A nanobody against Marmota ciliary-associated calcium-binding coiled-coil protein 1

The target was isoform X3 of this protein, modelled as: METSLGTTPVGSTPEAEKDTELQEHEKILSSDFLSMDQITDLLKENVDGIQEKMGTFLNFRHLQTCLKEGILLDYYVSGFLWAKGMEFSITQYSKFMTLLDMLLHNLRTLHMSLEDSIKWLGEVMAEIGPTRSQKNEEQNVFNIEQANAIIDYLKISLFQHYRLYEFLFFSTREEIVIGTEQKLL

The starting nanobody, numbered sequentially along its chain, was: QVQLQESGGGLVQAGGSLRLSCAASGSIDDDFLVGWYRQAPGKEREFVAGIFPAGIKNYADSVKGRFTISRDNDTVYLQMNSLKPEDTAVYYCAALGYDPEDGGEVRLYWGQGTQVTVSS

Folding the sequences together gives this model.
Amino acid sequence: METSLGTTPVGSTPEAEKDTELQEHEKILSSDFLSMDQITDLLKENVDGIQEKMGTFLNFRHLQTCLKEGILLDYYVSGFLWAKGMEFSITQYSKFMTLLDMLLHNLRTLHMSLEDSIKWLGEVMAEIGPTRSQKNEEQNVFNIEQANAIIDYLKISLFQHYRLYEFLFFSTREEIVIGTEQKLL
Amino acid sequence: QVQLQESGGGLVQAGGSLRLSCAASGSIDDDFLVGWYRQAPGKEREFVAGIFPAGIKNYADSVKGRFTISRDNDTVYLQMNSLKPEDTAVYYCAALGYDPEDGGEVRLYWGQGTQVTVSS
């Protein structure tokens, strides 16, 4: 009798994976785009230092010649500086910078439309609890004023320019020069 | 339609200074990237400096510390100090933008160029 060793489906956990997927929003927002150490290092710098270190953290190697890397760096650095002006806690910096990265991931990888990205942001901000939050603010809580400020910031910094970010991810390099026209025109 | 016009080029001795200006007209949406590029004879066009929508500035290594980009409303400036003969080139300003009436594609718009000549 044997010994169906190969047939014991060691159970592994399709249900556990399913539960994990059902909690994906919470898990995504609990992961760190920038580590606490990286955030601490950035907070020690002036604007030029933040720009330089962020470029290193993001592994941008062609900032001198690549508009795409420059525009992406501007997106992350400007968000970090905005969060600094809002006086976020270290935990709030971490979650906010992760949110910025997830919005670009949704566009680049999932091809999320402008309308869907706005809806997704609204759902995330409601889920991480500005009105229902317990007092666990050092982990993932934004109050209503902060949540509204984040949404207003992203309207200007990302959504108003969404066509630019679509261009950056989905066009070829040669399309940065106006067609094939002469450079002296 | 976006149109960019450079001015301020000219002939200058090494060590001198020039200030370039770029004026934008037409249907430019606010605060698209504006930058300066240059092309020396026989070379490819290269990035010099840019000022990005949120105000972050970026410079090519060859000009860092000598050139300063700035913006005042609809005009972008490139202050060029400590000029060297290798800075001789046609300087172009450029902006990323789109015009819904042009089909709505994002494009890099170029000015006509202004000659900068640095003599030794």

All structures were computer models, and all effects on binding were predicted from them rather than measured.

The F52Y variant was predicted to bind more strongly than the starting design and became the incumbent. Either ring at this CDR2 position lay against target G70, I71 and D74, so the local contacts did not explain the gain. Elsewhere, binder D61 acquired a hydrogen bond to target Q64.

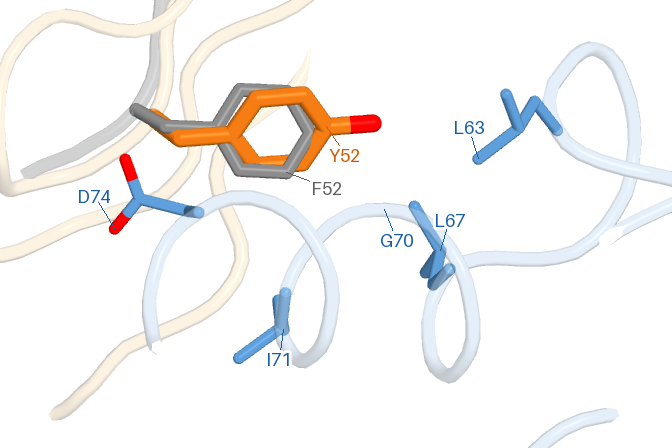
F52Y beside target G70, I71 and D74, with the old side chain gray, the new one orange and target residues blue. Throughout, dashed lines are the polar contacts of just the one model drawn; only those that persist from model to model count as bonds in the text.

With P53D in CDR2 and G103F in CDR3, binding was expected to weaken greatly, and both were discarded. The proline had grazed target D74 and L164, and the glycine target R163. The variant could not be placed reliably, leaving repulsion between the new aspartate and target D74 only a conjecture.

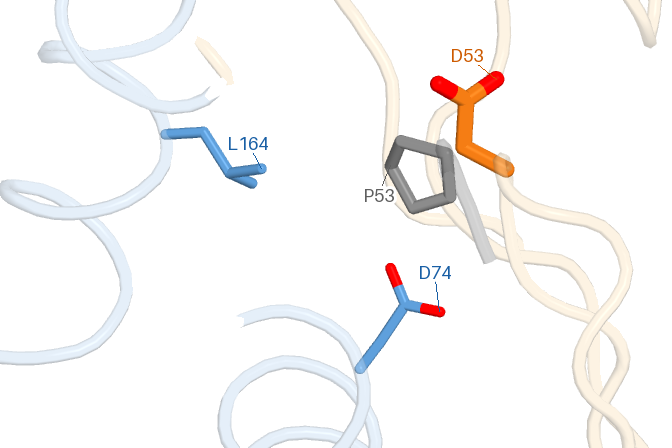
P53D with target D74 and L164.

Y98F in CDR3 was predicted to impair engagement and was dropped. The tyrosine had no steady partner, and phenylalanine only brushed target R163. The binder shifted, and its F47 and D61 lost contact with target Q64, a possible source of the penalty.

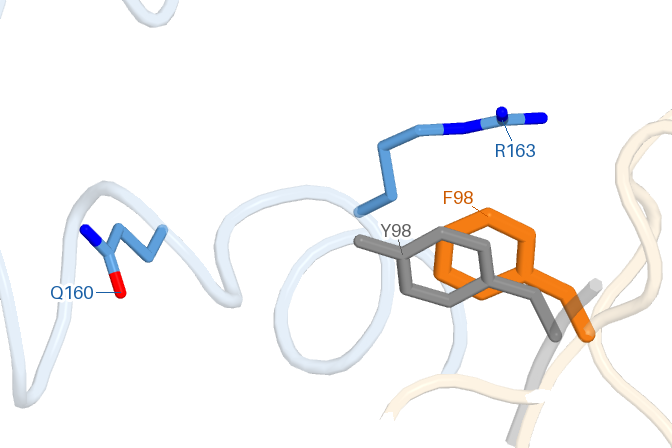
Y98F with target Q160 and R163.

The CDR3 pair G103D and V106L brought a predicted loss of affinity and was rejected. Binder D103 formed a backbone hydrogen bond to target R163, which glycine had hardly reached. In the shifted pose, however, leucine kept valine's contact with target F167 but not with R163.

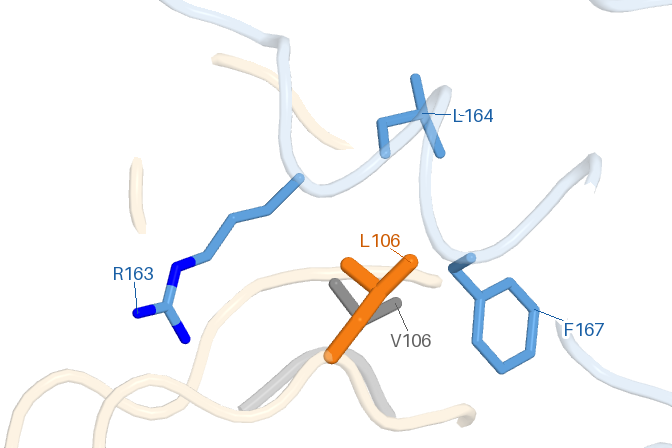
V106L with target R163, L164 and F167.

A54L in CDR2 helped computed binding and joined the incumbent. Leucine retained alanine's backbone hydrogen bond to target D74 and added packing against D74, S78 and S157. The pose adjusted, and the backbone of binder G55 also bonded to target D74. The larger side chain probably filled space that alanine had left open between these helical residues.

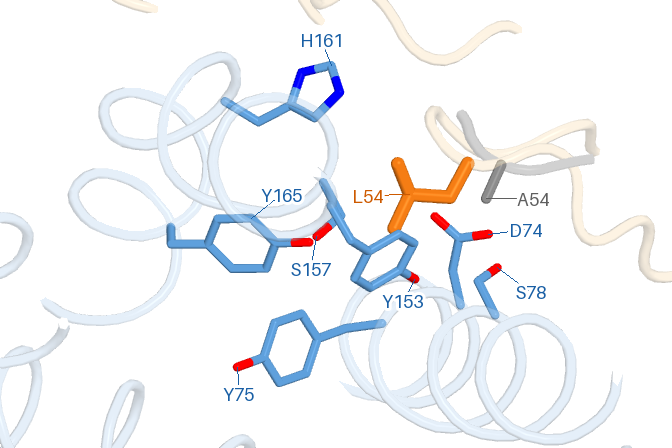
A54L among target D74, S78 and S157.

The variant carrying V106L alone was predicted to bind about as well as the incumbent, so valine stayed. Again the pose moved, and leucine met target F167 without R163. This cast some suspicion on G103D in the earlier pair, although the background had since changed.

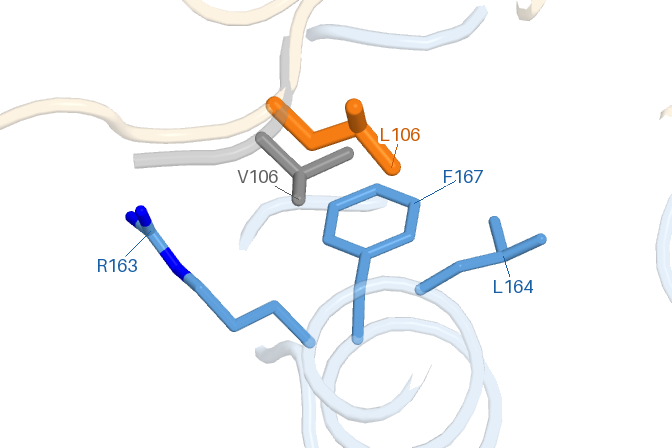
V106L beside target R163, L164 and F167.

When L54K and I56T were applied in CDR2, modelled binding weakened, and neither was kept. Lysine preserved leucine's contacts and added hydrogen bonds to target Y165 and the S157 backbone. Threonine gained a hydrogen bond to target D74 but lost isoleucine's contact with V77, and the shifted binder gave up contacts with target Q64 and R163. The new bonds may not have repaid the lost packing and the cost of stripping water from polar groups.

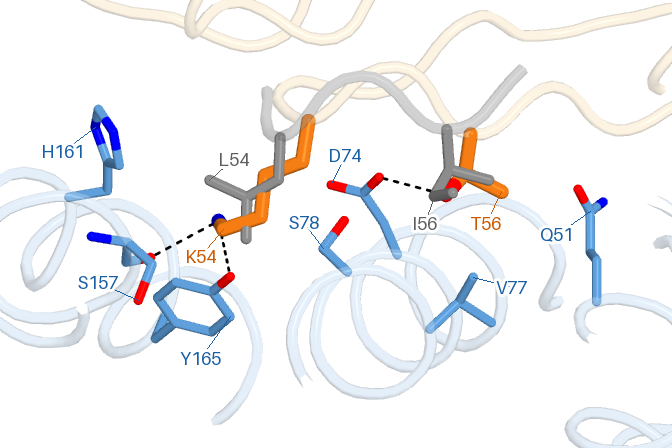
L54K and I56T with target D74, V77, S157 and Y165.

V106E was predicted to preserve engagement and was not adopted. Glutamate lay against target R163 and F167, as valine had, and also reached L164. No salt bridge to the arginine appeared, suggesting that its methylene groups simply stood in for valine.

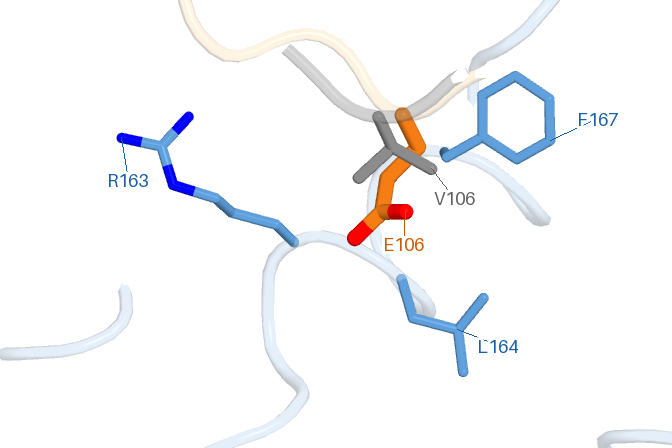
V106E with target R163, L164 and F167.

L108F in CDR3 left predicted affinity about level, and the incumbent stood. The ring met target L67 where leucine had met I178, while binder L96 lost its own contact with target L67. Nonpolar contact seemed merely to have been redistributed.

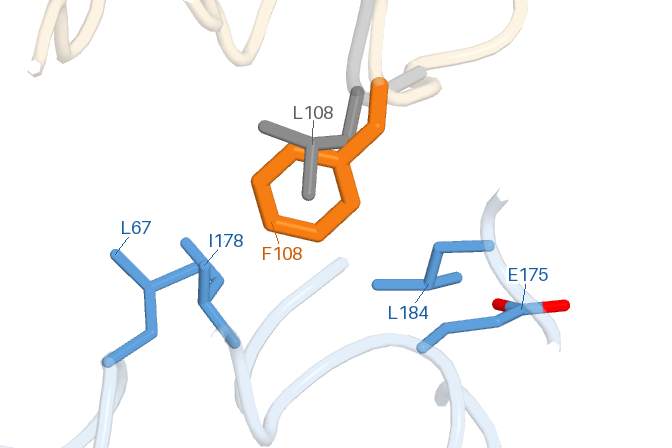
L108F with target L67 and I178.

Y52D with P53F hurt computed binding severely and was discarded. Phenylalanine extended proline's contact with target H161 to L164 and Y165. Aspartate, however, surrendered tyrosine's packing against target G70 and I71 and put a negative charge beside D74, which lost its hydrogen bonds to the backbone of binder L54 and G55. Repulsion and removal of the position 52 ring were plausible causes.

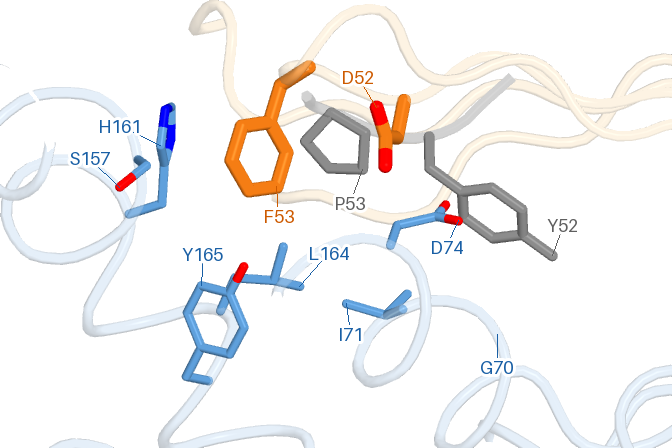
Y52D and P53F with target G70, I71, D74, H161 and Y165.

The variant combining L33Y in CDR1 with G103P was predicted to be a far stronger binder, and both substitutions were carried forward. Tyrosine rested on target L67 as leucine had, and position 103 had no steady target contact before or after. The contacts did not explain so large a gain. Proline may have stiffened CDR3, or the ring may have fitted better, but neither was tested alone.

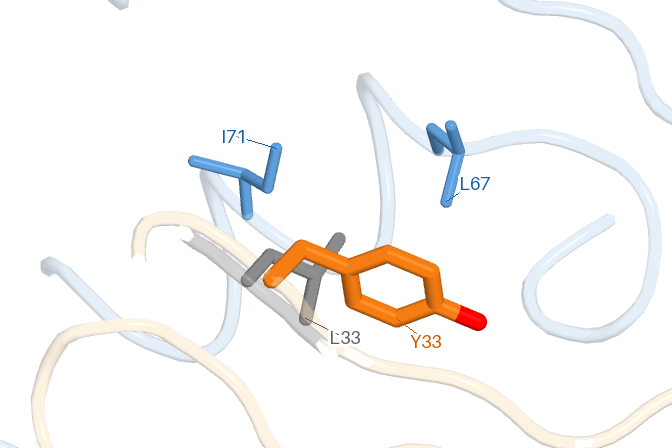
L33Y with target L67 and I71.

With Y98F and G104D in CDR3, binding was expected to remain much the same, and neither was retained. Both rings at position 98 leaned on target R163. Aspartate, like glycine, only skimmed that arginine, and it scarcely reached target F167, so its charge apparently found little use.

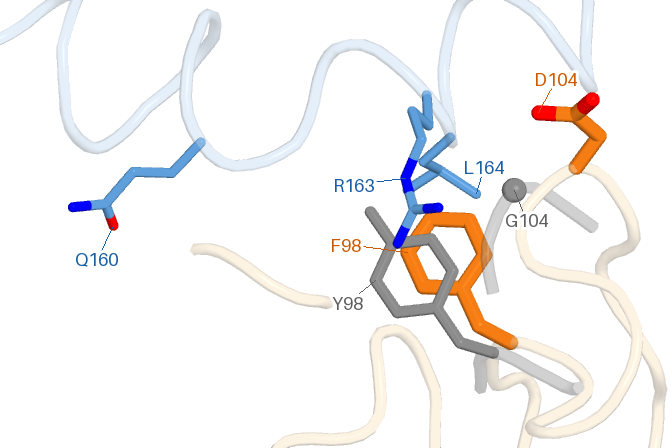
Y98F and G104D with target Q160, R163 and L164.

Y33V with L54Y was predicted to impair engagement greatly and was rejected. Valine kept the contact with target L67 and added I71. Tyrosine at 54 held target D74 and S78 but lost S157, and the binder moved, parting its F32 from target L164. The ring may have suited leucine's niche poorly, or been missed at position 33, or both.

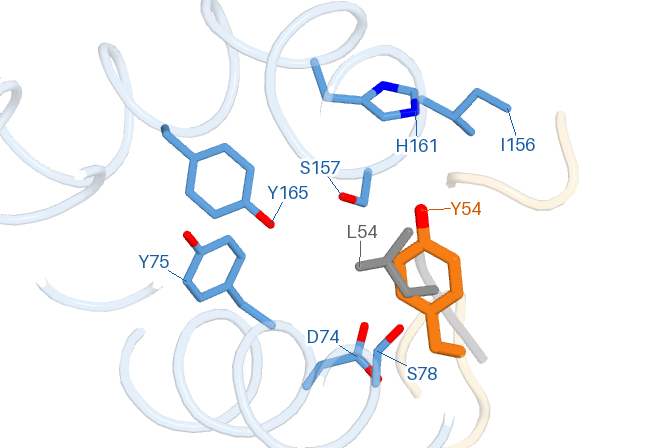
L54Y with target D74, S78 and S157.

I56L with Y98F gave a predicted gain in affinity, and both entered the incumbent. Leucine kept isoleucine's contacts with target Q51, D74 and V77 and added L73. Phenylalanine reached beyond target R163 to the nonpolar L164 and F167. In the altered pose, binder F32 met target I71 and L184, and framework Y37 hydrogen-bonded to target Q182. Since Y98F had not helped earlier, any benefit from it probably depended on I56L or the new pose.

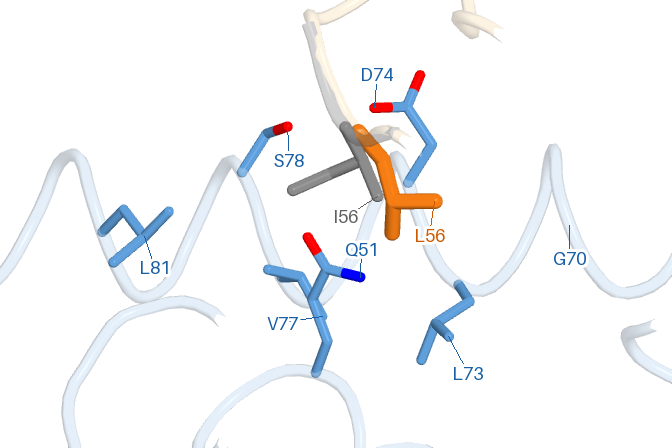
I56L with target Q51, L73, D74 and V77.

P53Q with L54S sharply reduced computed binding and was set aside. Glutamine remained as peripheral as proline. Serine hydrogen-bonded to target D74 and S78 but lacked leucine's packing against them and S157, again suggesting that polar bonds could not replace a close fit here.

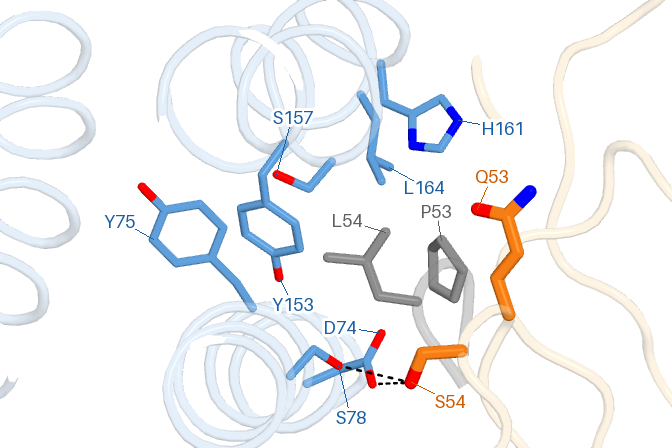
P53Q and L54S with target D74, S78, S157 and H161.

The CDR3 variant L96R was predicted to bind more weakly than the incumbent and was dropped. Leucine had touched target I178 and L184, whereas arginine kept only L184. The pose shifted, and binder F32 and Y37 also lost contacts with this nonpolar patch, which probably accommodated a charge poorly.

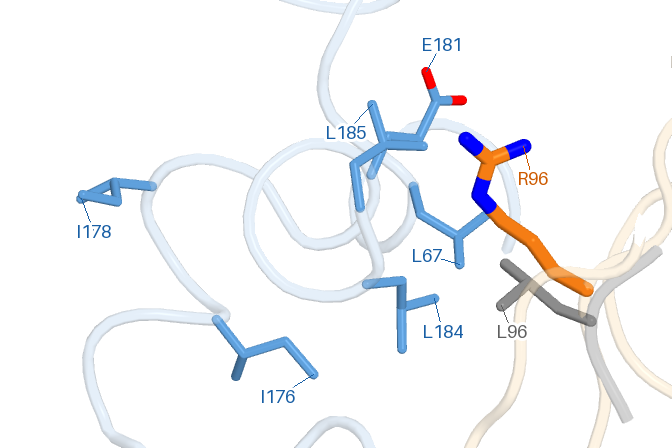
L96R with target I178 and L184.

When F32Y in CDR1 and V106T were applied, modelled binding weakened, and the incumbent stood. Tyrosine kept target L164 but lost I71 and L184, while threonine kept target F167 but lost I176. Each brought a hydroxyl into hydrophobic surroundings, and either could have caused the decline.

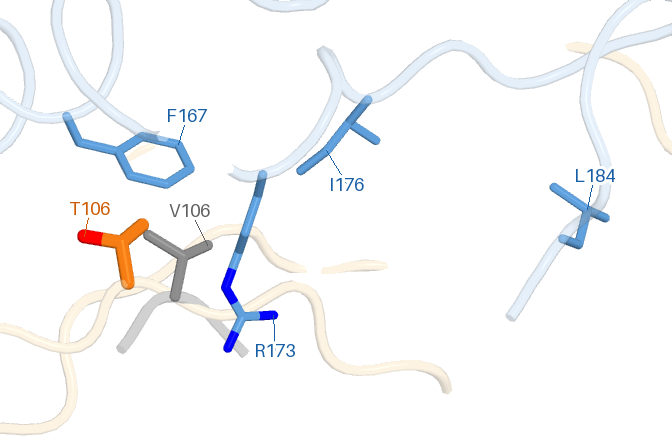
V106T with target F167 and I176.

P53F alone was predicted to preserve engagement, and proline stayed. The ring settled against target H161, L164 and Y165, where proline had made at most glancing contact, but binder F98 lost target F167, perhaps offsetting this. The result pointed to Y52D as the likelier liability in the earlier pair.

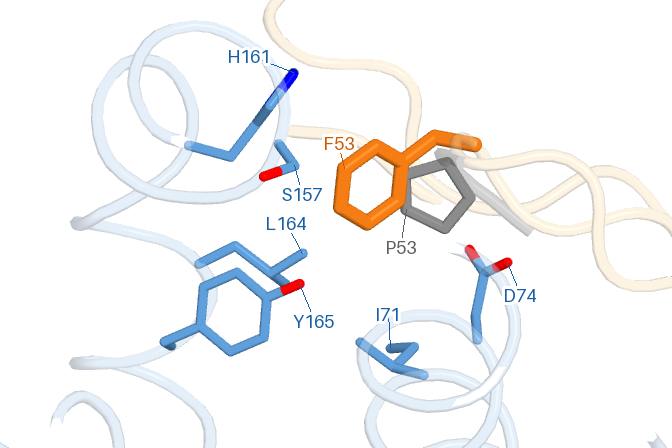
P53F with target H161, L164 and Y165.

The best design carried L33Y, F52Y, A54L, I56L, Y98F and G103P, and was predicted to bind far better than the start, with a confidently modelled interface: QVQLQESGGGLVQAGGSLRLSCAASGSIDDDFYVGWYRQAPGKEREFVAGIYPLGLKNYADSVKGRFTISRDNDTVYLQMNSLKPEDTAVYYCAALGFDPEDPGEVRLYWGQGTQVTVSS

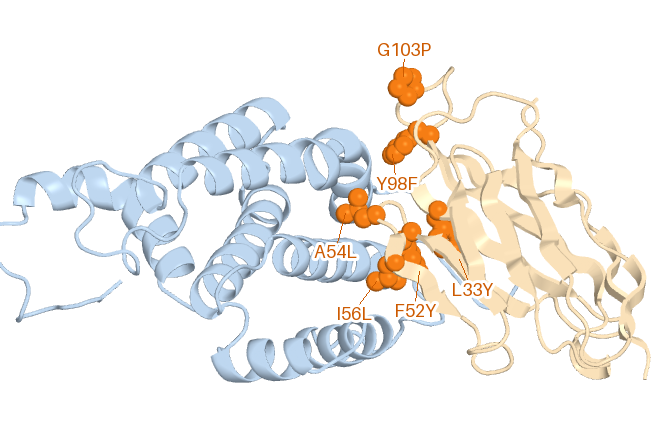
The final complex, with the target pale blue, the binder pale orange and side chains changed from the start as orange spheres.

The predictions favored a CDR2 that offered target D74 backbone hydrogen bonds from positions 54 to 56 and surrounded them with close packing. That meant tyrosine at 52 over target G70 and I71, leucine at 54 against target S78 and S157, and leucine at 56 against target L73 and V77. Hydrophobic binder residues F32, L96, F98 and V106 covered a further surface including target L164, F167, I176, I178 and L184. Tyrosine at 33, on target L67, and proline at 103 were favored as a pair.

Binder positions 53, 106 and 108 tolerated some larger side chains without predicted benefit. The models disfavored arginine at 96, along with variants that brought an acid near target D74, placed polar side chains at 54 or 56, or added hydroxyls at both 32 and 106. Extra hydrogen bonds did not rescue predicted binding where they came at the expense of CDR2 packing.